The target was a putative beta-lactamase-inhibitor-like, PepSY-like domain-containing protein from Mesonia, of which this sequence may represent one domain: MMRKWIILGILTLSAVLVGQAQENLDKLPTKALEIVKVNYAGHEIDKVNADPNSGEDSYQVKFKNGTKIDFNEKGEPTQISGEEKVPYDLIPEKMKFFLENRYQDDYVTDWKMDDDGHQIEMKSGAELVFDSDGNFLRNKDL

The starting binder was an antibody Fv comprising heavy (HC) and light (LC) variable domains: VH: EVKLEESGGGLVQPGGSLKLSCAASGFTISDYAMSWVRQTPDKRLELVAATWRSGGTTYYPDSVKGRFTISRDRAKNTLYLQMSSLKSEDTAMYYCTRGKPGPPMFFEYWGQGTLVTVSA VL: DIVMTQSQKFMSTSVGDRVTVTCKASQNVEDYLAWYQQKPGQSPKGLIYSATNRASGVPDRFIGSGSGTDFTLTISNVQSGDLAEYFCQQNFQAPVTFGAGTKLELK

Computed backbone of the complex, before any changes:
Amino acid sequence: MMRKWIILGILTLSAVLVGQAQENLDKLPTKALEIVKVNYAGHEIDKVNADPNSGEDSYQVKFKNGTKIDFNEKGEPTQISGEEKVPYDLIPEKMKFFLENRYQDDYVTDWKMDDDGHQIEMKSGAELVFDSDGNFLRNKDL
Amino acid sequence: EVKLEESGGGLVQPGGSLKLSCAASGFTISDYAMSWVRQTPDKRLELVAATWRSGGTTYYPDSVKGRFTISRDRAKNTLYLQMSSLKSEDTAMYYCTRGKPGPPMFFEYWGQGTLVTVSA
Amino acid sequence: DIVMTQSQKFMSTSVGDRVTVTCKASQNVEDYLAWYQQKPGQSPKGLIYSATNRASGVPDRFIGSGSGTDFTLTISNVQSGDLAEYFCQQNFQAPVTFGAGTKLELK
Repeated sequence: MMRKWIILGILTLSAVLVGQAQENLDKLPTKALEIVKVNYAGHEIDKVNADPNSGEDSYQVKFKNGTKIDFNEKGEPTQISGEEKVPYDLIPEKMKFFLENRYQDDYVTDWKMDDDGHQIEMKSGAELVFDSDGNFLRNKDL
Repeated sequence: EVKLEESGGGLVQPGGSLKLSCAASGFTISDYAMSWVRQTPDKRLELVAATWRSGGTTYYPDSVKGRFTISRDRAKNTLYLQMSSLKSEDTAMYYCTRGKPGPPMFFEYWGQGTLVTVSA
Repeated sequence: DIVMTQSQKFMSTSVGDRVTVTCKASQNVEDYLAWYQQKPGQSPKGLIYSATNRASGVPDRFIGSGSGTDFTLTISNVQSGDLAEYFCQQNFQAPVTFGAGTKLELK
């Protein structure tokens, strides 16, 4: 039980779901698995869904704290949602700089990313749009 | 009175390392964005490292990323810049700066500077 | 990268004059524009933040104006102590960038 979670970088106890979460976690692309291990170490996984035929939504990891990460078939994140702070190591450097410069008492809770760019929602409710290079475009709230 | 005092500059060969220090007084460095800004011999200014209050987030431009590391020692109220793999292009006066609370990348206070010379 | 252009490298003036230093951003930076003063042999000093706000201790003869892409620093009633180099800087987005400077000299 605990050894499986430690190997996956999750330090929790959940007898019923550990075997299934471990099995589906092994189905993740290498890039997605690395993100979970590095950026979400210590978070307890609730569920892992793998559907490699769906393209943009090929894989999903749900954590018990309500955080949800969607990955494409290459293992790149396409959406993160929840109420918890998104780890800023995942956030592109230019966006991180902008957020720290203008929103330093706030944090990102929701993030959609695709070929056209990034849309984020802050804990405060601010909705911000960036291009694919991480340059700020607009605040949807105006 | 806000005071920033840099030290640790000097002459170093290409590929070498230096650690700069900035002793701060009159404020707590953890409460402010702190930065290193360099001025090259032609007088051009460049931000080379920044860290936000509470010390969690850092920023480096591509010119120094992977070679420079900013850090703080809260107990000593001191800011550091660890520089490695130094190049001739890194020759400059290095200033410690404190940001304004809003905007944090307005460098309100500057130290006297410490000179780094990278030469064979 | 956002390029900050100060088209005049040198400007000549006399004590008591009114002088205007210009700065142009290569794209819209809203009001995220700062001005710095560097006197000979000294460190830079924060002068204007957010395009128009004077930093603490800055005399009211230093007036920042502009928004978007076109900015000015106006110095009225120039004093001999104002003979320095002036740099603009955008802090709208990374990387933070500075203009090349405008040196104010006595005629």

The site centred on a helical stretch of the target, from E93 to R102, with loop residues Q104, D105, N135 and F136 nearby. It presented the aromatic ring of F97 among charged and polar side chains. Binder residues are prefixed HC or LC and numbered sequentially along each chain, not by an antibody scheme; unprefixed residues belong to the target. Every structure and binding outcome was computed, and nothing was measured experimentally.

Given HC G102D, in CDR-H3, the binder was predicted to bind better than the starting design. Neither glycine nor aspartate made a steady contact with the target, so the contacts did not explain the gain. Replacing glycine may have restricted the loop's flexibility. This mutant became the current lead.

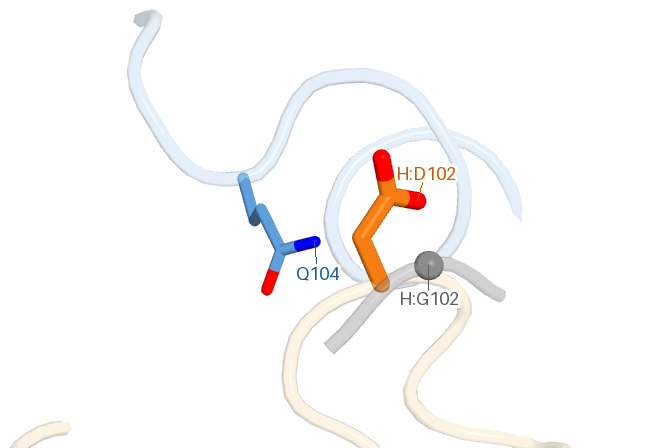
HC G102D near target Q104, with the old side chain in gray, the new one in orange and target residues in blue. In every panel, a dashed line is a polar contact in that particular model; the description keeps to bonds found in a majority of the models.

With HC P101S, LC N91R and LC V96L applied, predicted binding was reduced, and the mutant was discarded. HC S101 kept the backbone hydrogen bond to Q104, and LC L96 still lay against F97. However, LC R91 only grazed F97 and N101, giving up the asparagine's backbone hydrogen bond to N101, and HC M105 lost its own bond to that residue. The long arginine may have disrupted the bonding around N101, although no substitution was tested alone.

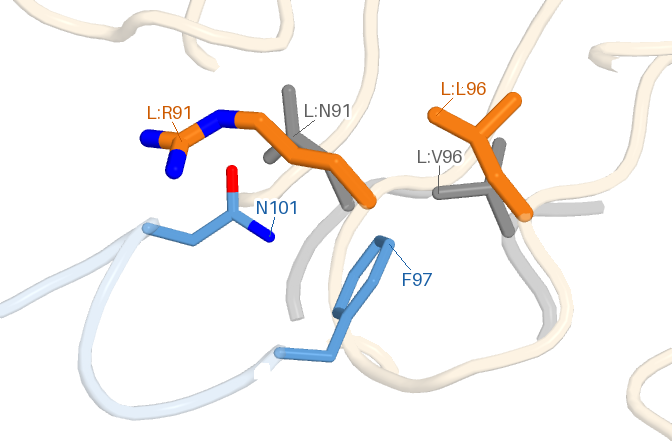
LC N91R and LC V96L beside target F97 and N101.

Against the target, the LC Y32H mutant performed on par with the current lead in the predictions. Like tyrosine, histidine at this CDR-L1 position both packed against R102 and hydrogen-bonded to it. The smaller polar ring apparently did the same job, and tyrosine was retained.

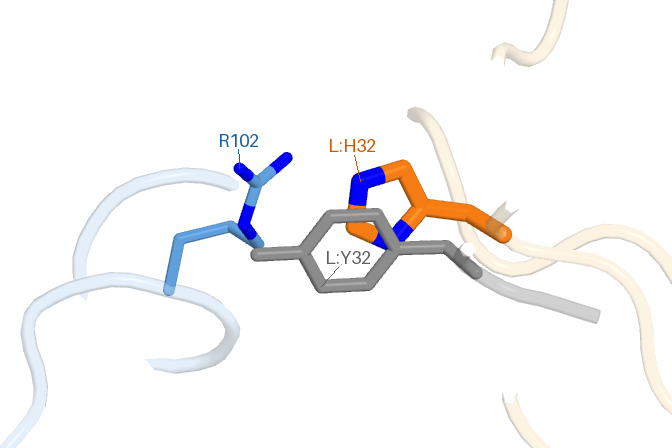
LC Y32H beside target R102.

The binder bearing HC P101Q was expected to hold the target about as well as the current lead, and was not kept. This CDR-H3 position bonded to Q104 through its backbone both before and after, which probably made the side chain less important.

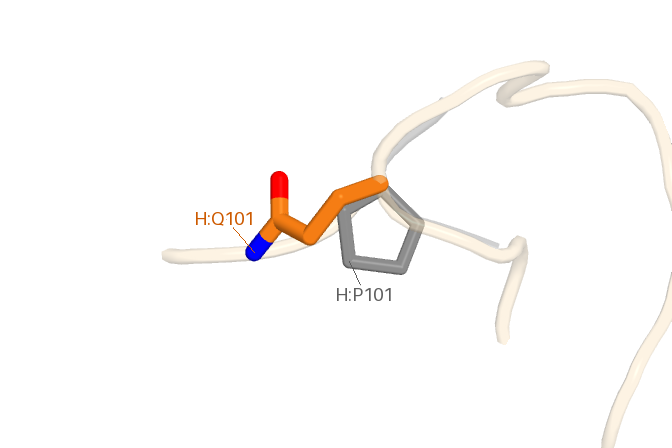
HC P101Q, with no target residue close enough to be drawn.

Given HC R53P, HC P101S and LC Q93E, the binder was predicted to bind worse, so the current lead stood. Proline in CDR-H2 removed the arginine's packing on Q104 and its salt bridge with D105, while HC S101 merely brushed Q104 instead of bonding to it. In CDR-L3, LC E93 stayed at the fringe of F97 and N135 and lost the glutamine's faint contact with F136. Weaker engagement of the Q104 loop was a plausible cause, but the three effects could not be separated.

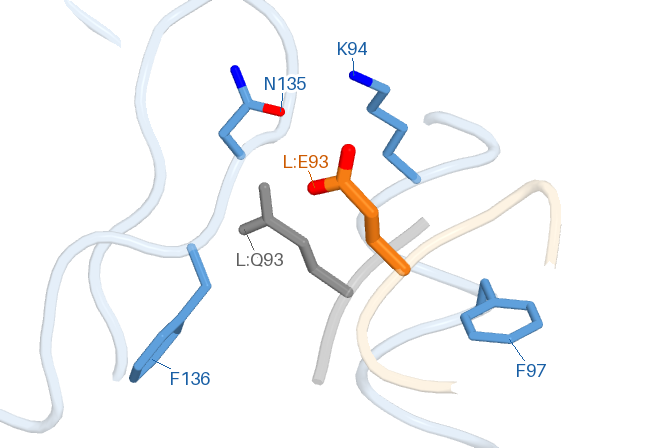
LC Q93E with target K94, F97, N135 and F136.

With HC Y59F applied, modelled binding was maintained. The CDR-H2 ring still rested on E93 and F97, suggesting that the tyrosine hydroxyl contributed little. Neighbouring HC T57 lost its packing on K96 at no evident cost. The substitution was not carried forward.

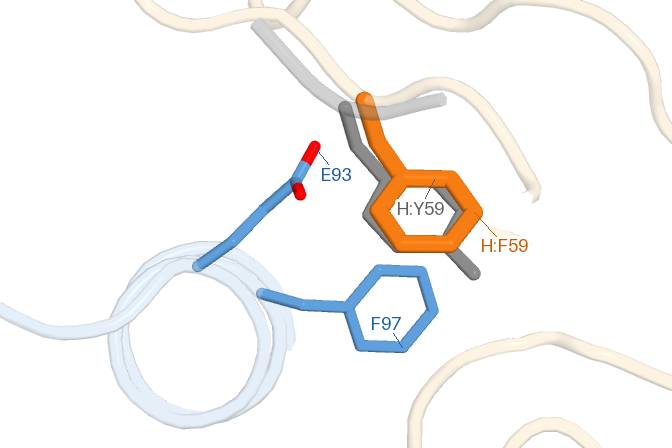
HC Y59F beside target E93 and F97.

The mutant combining HC R53G, HC Y59F and HC P104K was computed to perform on par with the current lead, which stayed unchanged. HC G53 gave up Q104 and D105, and HC F59 packed only on E93. HC K104 traded proline's packing on N101 for packing on E100 and a backbone hydrogen bond to N101. Elsewhere, HC T57 let go of E100 and HC M105 lost its bond to N101, while hydrogen bonds formed from HC W52 to E100 and from HC D102 to Q104, and LC F92 reached F98. Gains may have offset losses; the D105 salt bridge, at least, appeared dispensable in this setting.

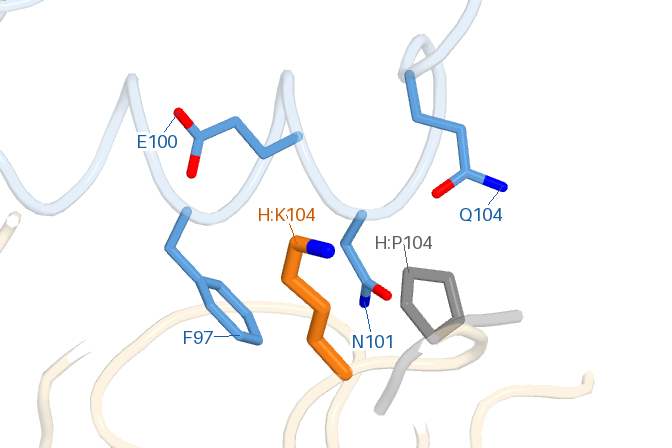
HC P104K with target F97, E100, N101 and Q104.

The binder bearing HC P101E, LC N91D and LC Q93N was predicted to hold the target better than the current lead, and replaced it. HC E101 preserved the backbone bond to Q104. LC D91 kept its backbone bond to N101 and added a second hydrogen bond, as suits a carboxylate facing an amide. Where glutamine had made only glancing contacts, the shorter LC N93 settled against N135 and F136 and bonded to the F136 backbone. LC F92 also gained packing on F136 and a backbone bond to R102, although LC E30 lost its salt bridge with R102. The closer fit of CDR-L3 probably helped, but no single substitution could be credited.

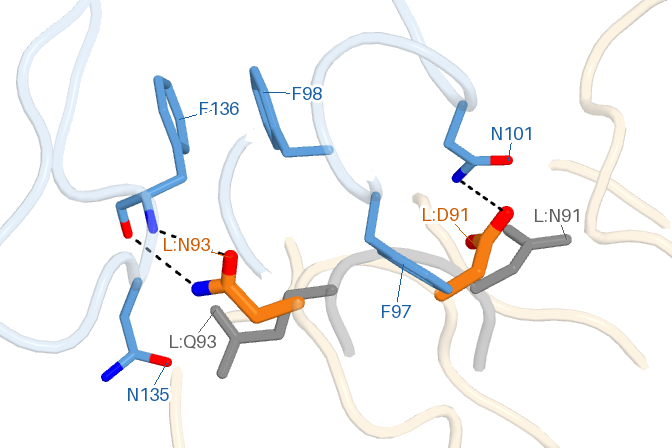
LC Q93N and LC N91D with target F97, F98, N101, N135 and F136.

Given LC Y32W, the binder was expected to bind no differently, and tyrosine again remained. In the current lead, tyrosine packed on R102 without a hydrogen bond, and tryptophan did likewise. Together with the histidine result, this suggested that aromatic rings of various sizes could accommodate the arginine.

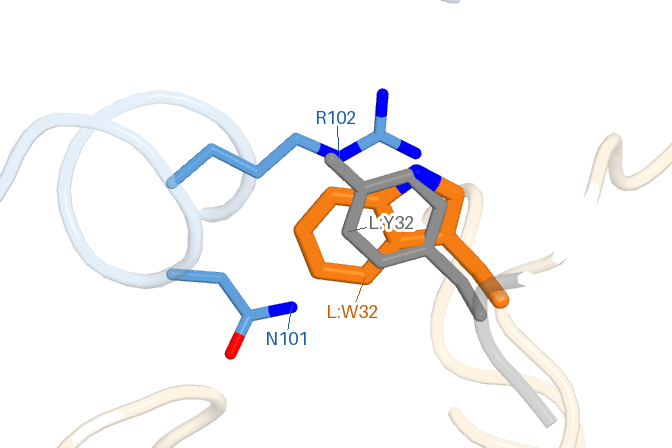
LC Y32W near target N101 and R102.

With HC S54G applied, binding was presumably maintained, according to the model. The CDR-H2 serine had hydrogen-bonded to E100, whereas glycine made no lasting contact. That bond seemed to add little, perhaps because HC T57 also bonded to E100. The mutant was not adopted.

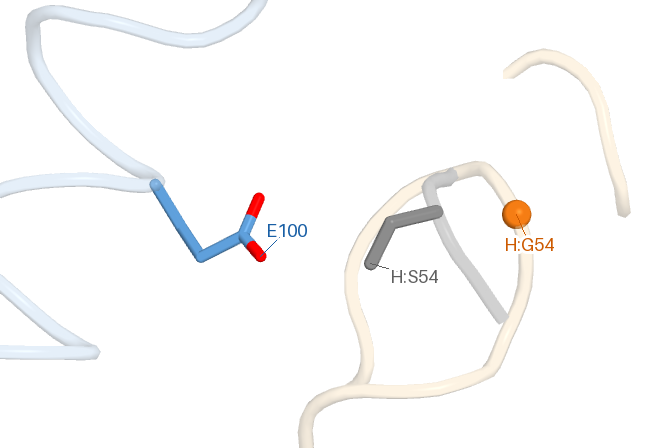
HC S54G near target E100.

Against the target, the HC T57K mutant performed worse than the current lead in the predictions, and was dropped. The CDR-H2 threonine had packed on K96 and E100 and hydrogen-bonded to E100. Lysine formed a salt bridge with E100 and packed on it and Y88, but left K96 and brought its positive charge close to K85. LC F92 also lost its backbone bond to R102. Repulsion from K85 may have helped cancel the benefit of the new ion pair.

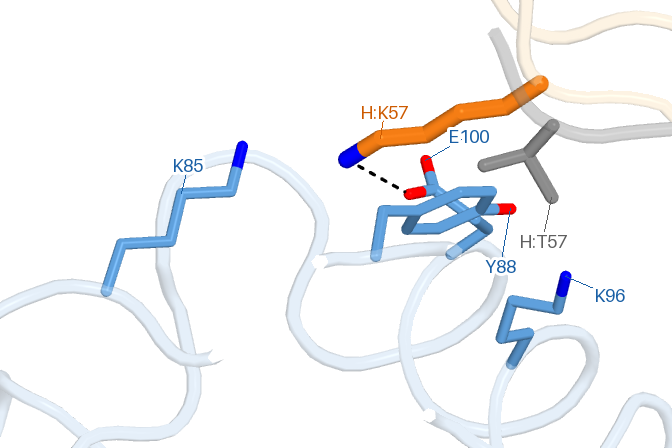
HC T57K with target K85, Y88, K96 and E100.

The binder bearing HC P104R was predicted to hold the target less well than the current lead, and was set aside. Proline had fitted against N101 and Q104, while arginine scarcely reached N101. The effect spread along CDR-H3: HC E101 lost its bond to Q104, and HC M105 its packing on N101. Proline may have supported the loop's shape. The earlier lysine here, tolerated alongside other substitutions, had made replacement contacts that arginine did not.

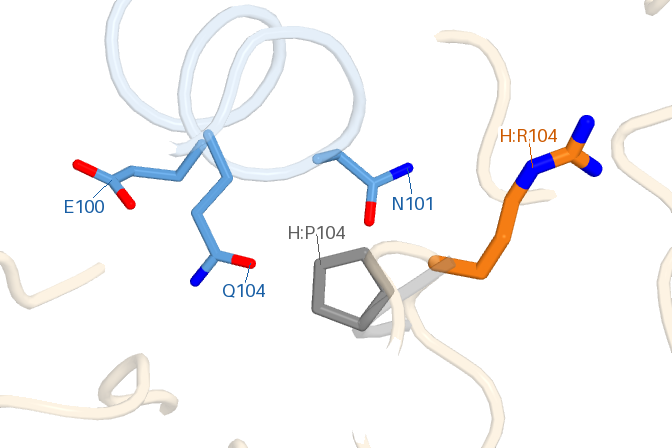
HC P104R with target E100, N101 and Q104.

Given HC Y59R, LC F92Q and LC A94N, the binder was predicted to bind far worse, and the mutant was rejected. No reliable complex could be modelled, so its contacts were unknown. In the current lead, HC Y59 packed on E93 and F97, LC F92 on R102 and F136, and LC A94 on K94 and F97. Replacing all three with charged or polar residues probably removed much of the nonpolar contact surface, though their individual shares were unresolved.

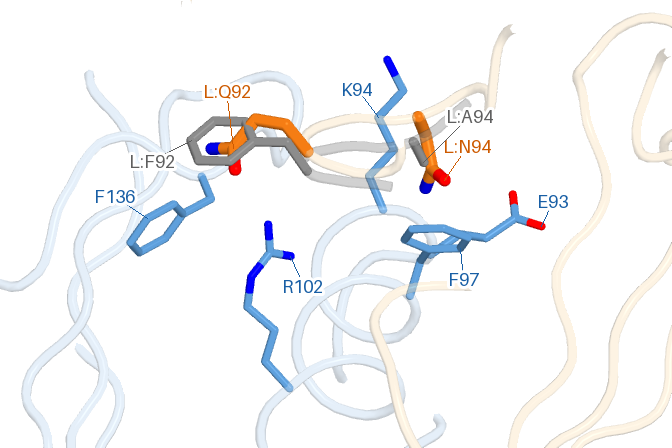
LC A94N and LC F92Q, overlaid on the earlier design's pose, with target E93, K94, F97, R102 and F136.

With HC W52F applied, predicted binding was enhanced, and the mutant became the current lead. Tryptophan in CDR-H2 had packed on F97 and E100; phenylalanine kept both contacts and added N101. The smaller ring may have sat more closely against the helix while remaining an aromatic partner for F97.

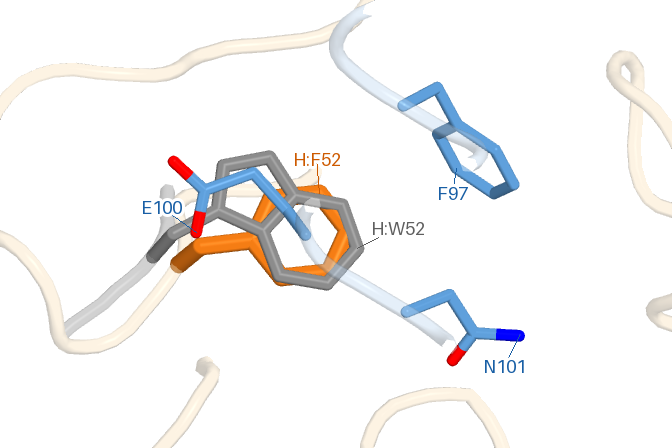
HC W52F with target F97, E100 and N101.

The best design overall carried HC W52F, HC P101E, HC G102D, LC N91D and LC Q93N. It had a confidently modelled interface and was predicted to bind far better than the starting Fv: VH: EVKLEESGGGLVQPGGSLKLSCAASGFTISDYAMSWVRQTPDKRLELVAATFRSGGTTYYPDSVKGRFTISRDRAKNTLYLQMSSLKSEDTAMYYCTRGKEDPPMFFEYWGQGTLVTVSA VL: DIVMTQSQKFMSTSVGDRVTVTCKASQNVEDYLAWYQQKPGQSPKGLIYSATNRASGVPDRFIGSGSGTDFTLTISNVQSGDLAEYFCQQDFNAPVTFGAGTKLELK

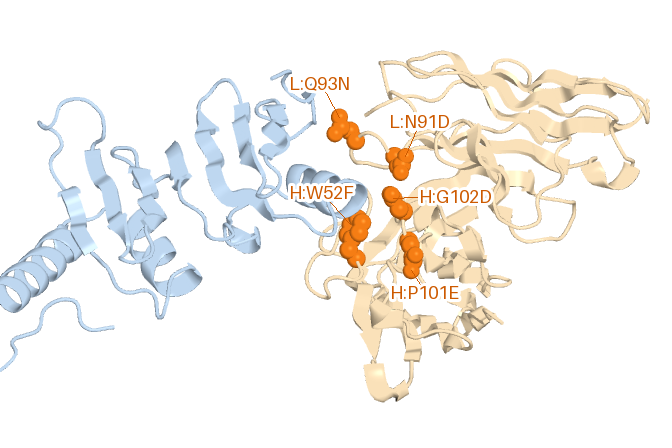
The final complex, with the target in pale blue, the binder in pale orange and side chains differing from the start as orange spheres.

Overall, the predictions favored aromatic and nonpolar side chains around F97, supplied by HC F52, HC Y59, HC M105, LC A94 and LC V96, with phenylalanine preferred to tryptophan at HC 52. They favored hydrogen bonds to N101, from LC D91 and the HC M105 backbone, and a short polar residue, HC T57, at E100. R102 accepted any of the rings tried at LC 32, while LC F92 and LC N93 extended the interface to N135 and F136. HC P104, the HC 101 backbone and HC R53 engaged Q104, and HC R53 and framework HC K65 formed salt bridges with D105 and E93, respectively. Aspartate was preferred to glycine at HC 102 for reasons the contacts did not reveal.

The predictions argued against lysine at HC 57, near K85, and arginine at HC 104. Less certainly, because these were tested only in combination, they disfavored arginine at LC 91, proline at HC 53, and charged or polar replacements for HC Y59, LC F92 and LC A94.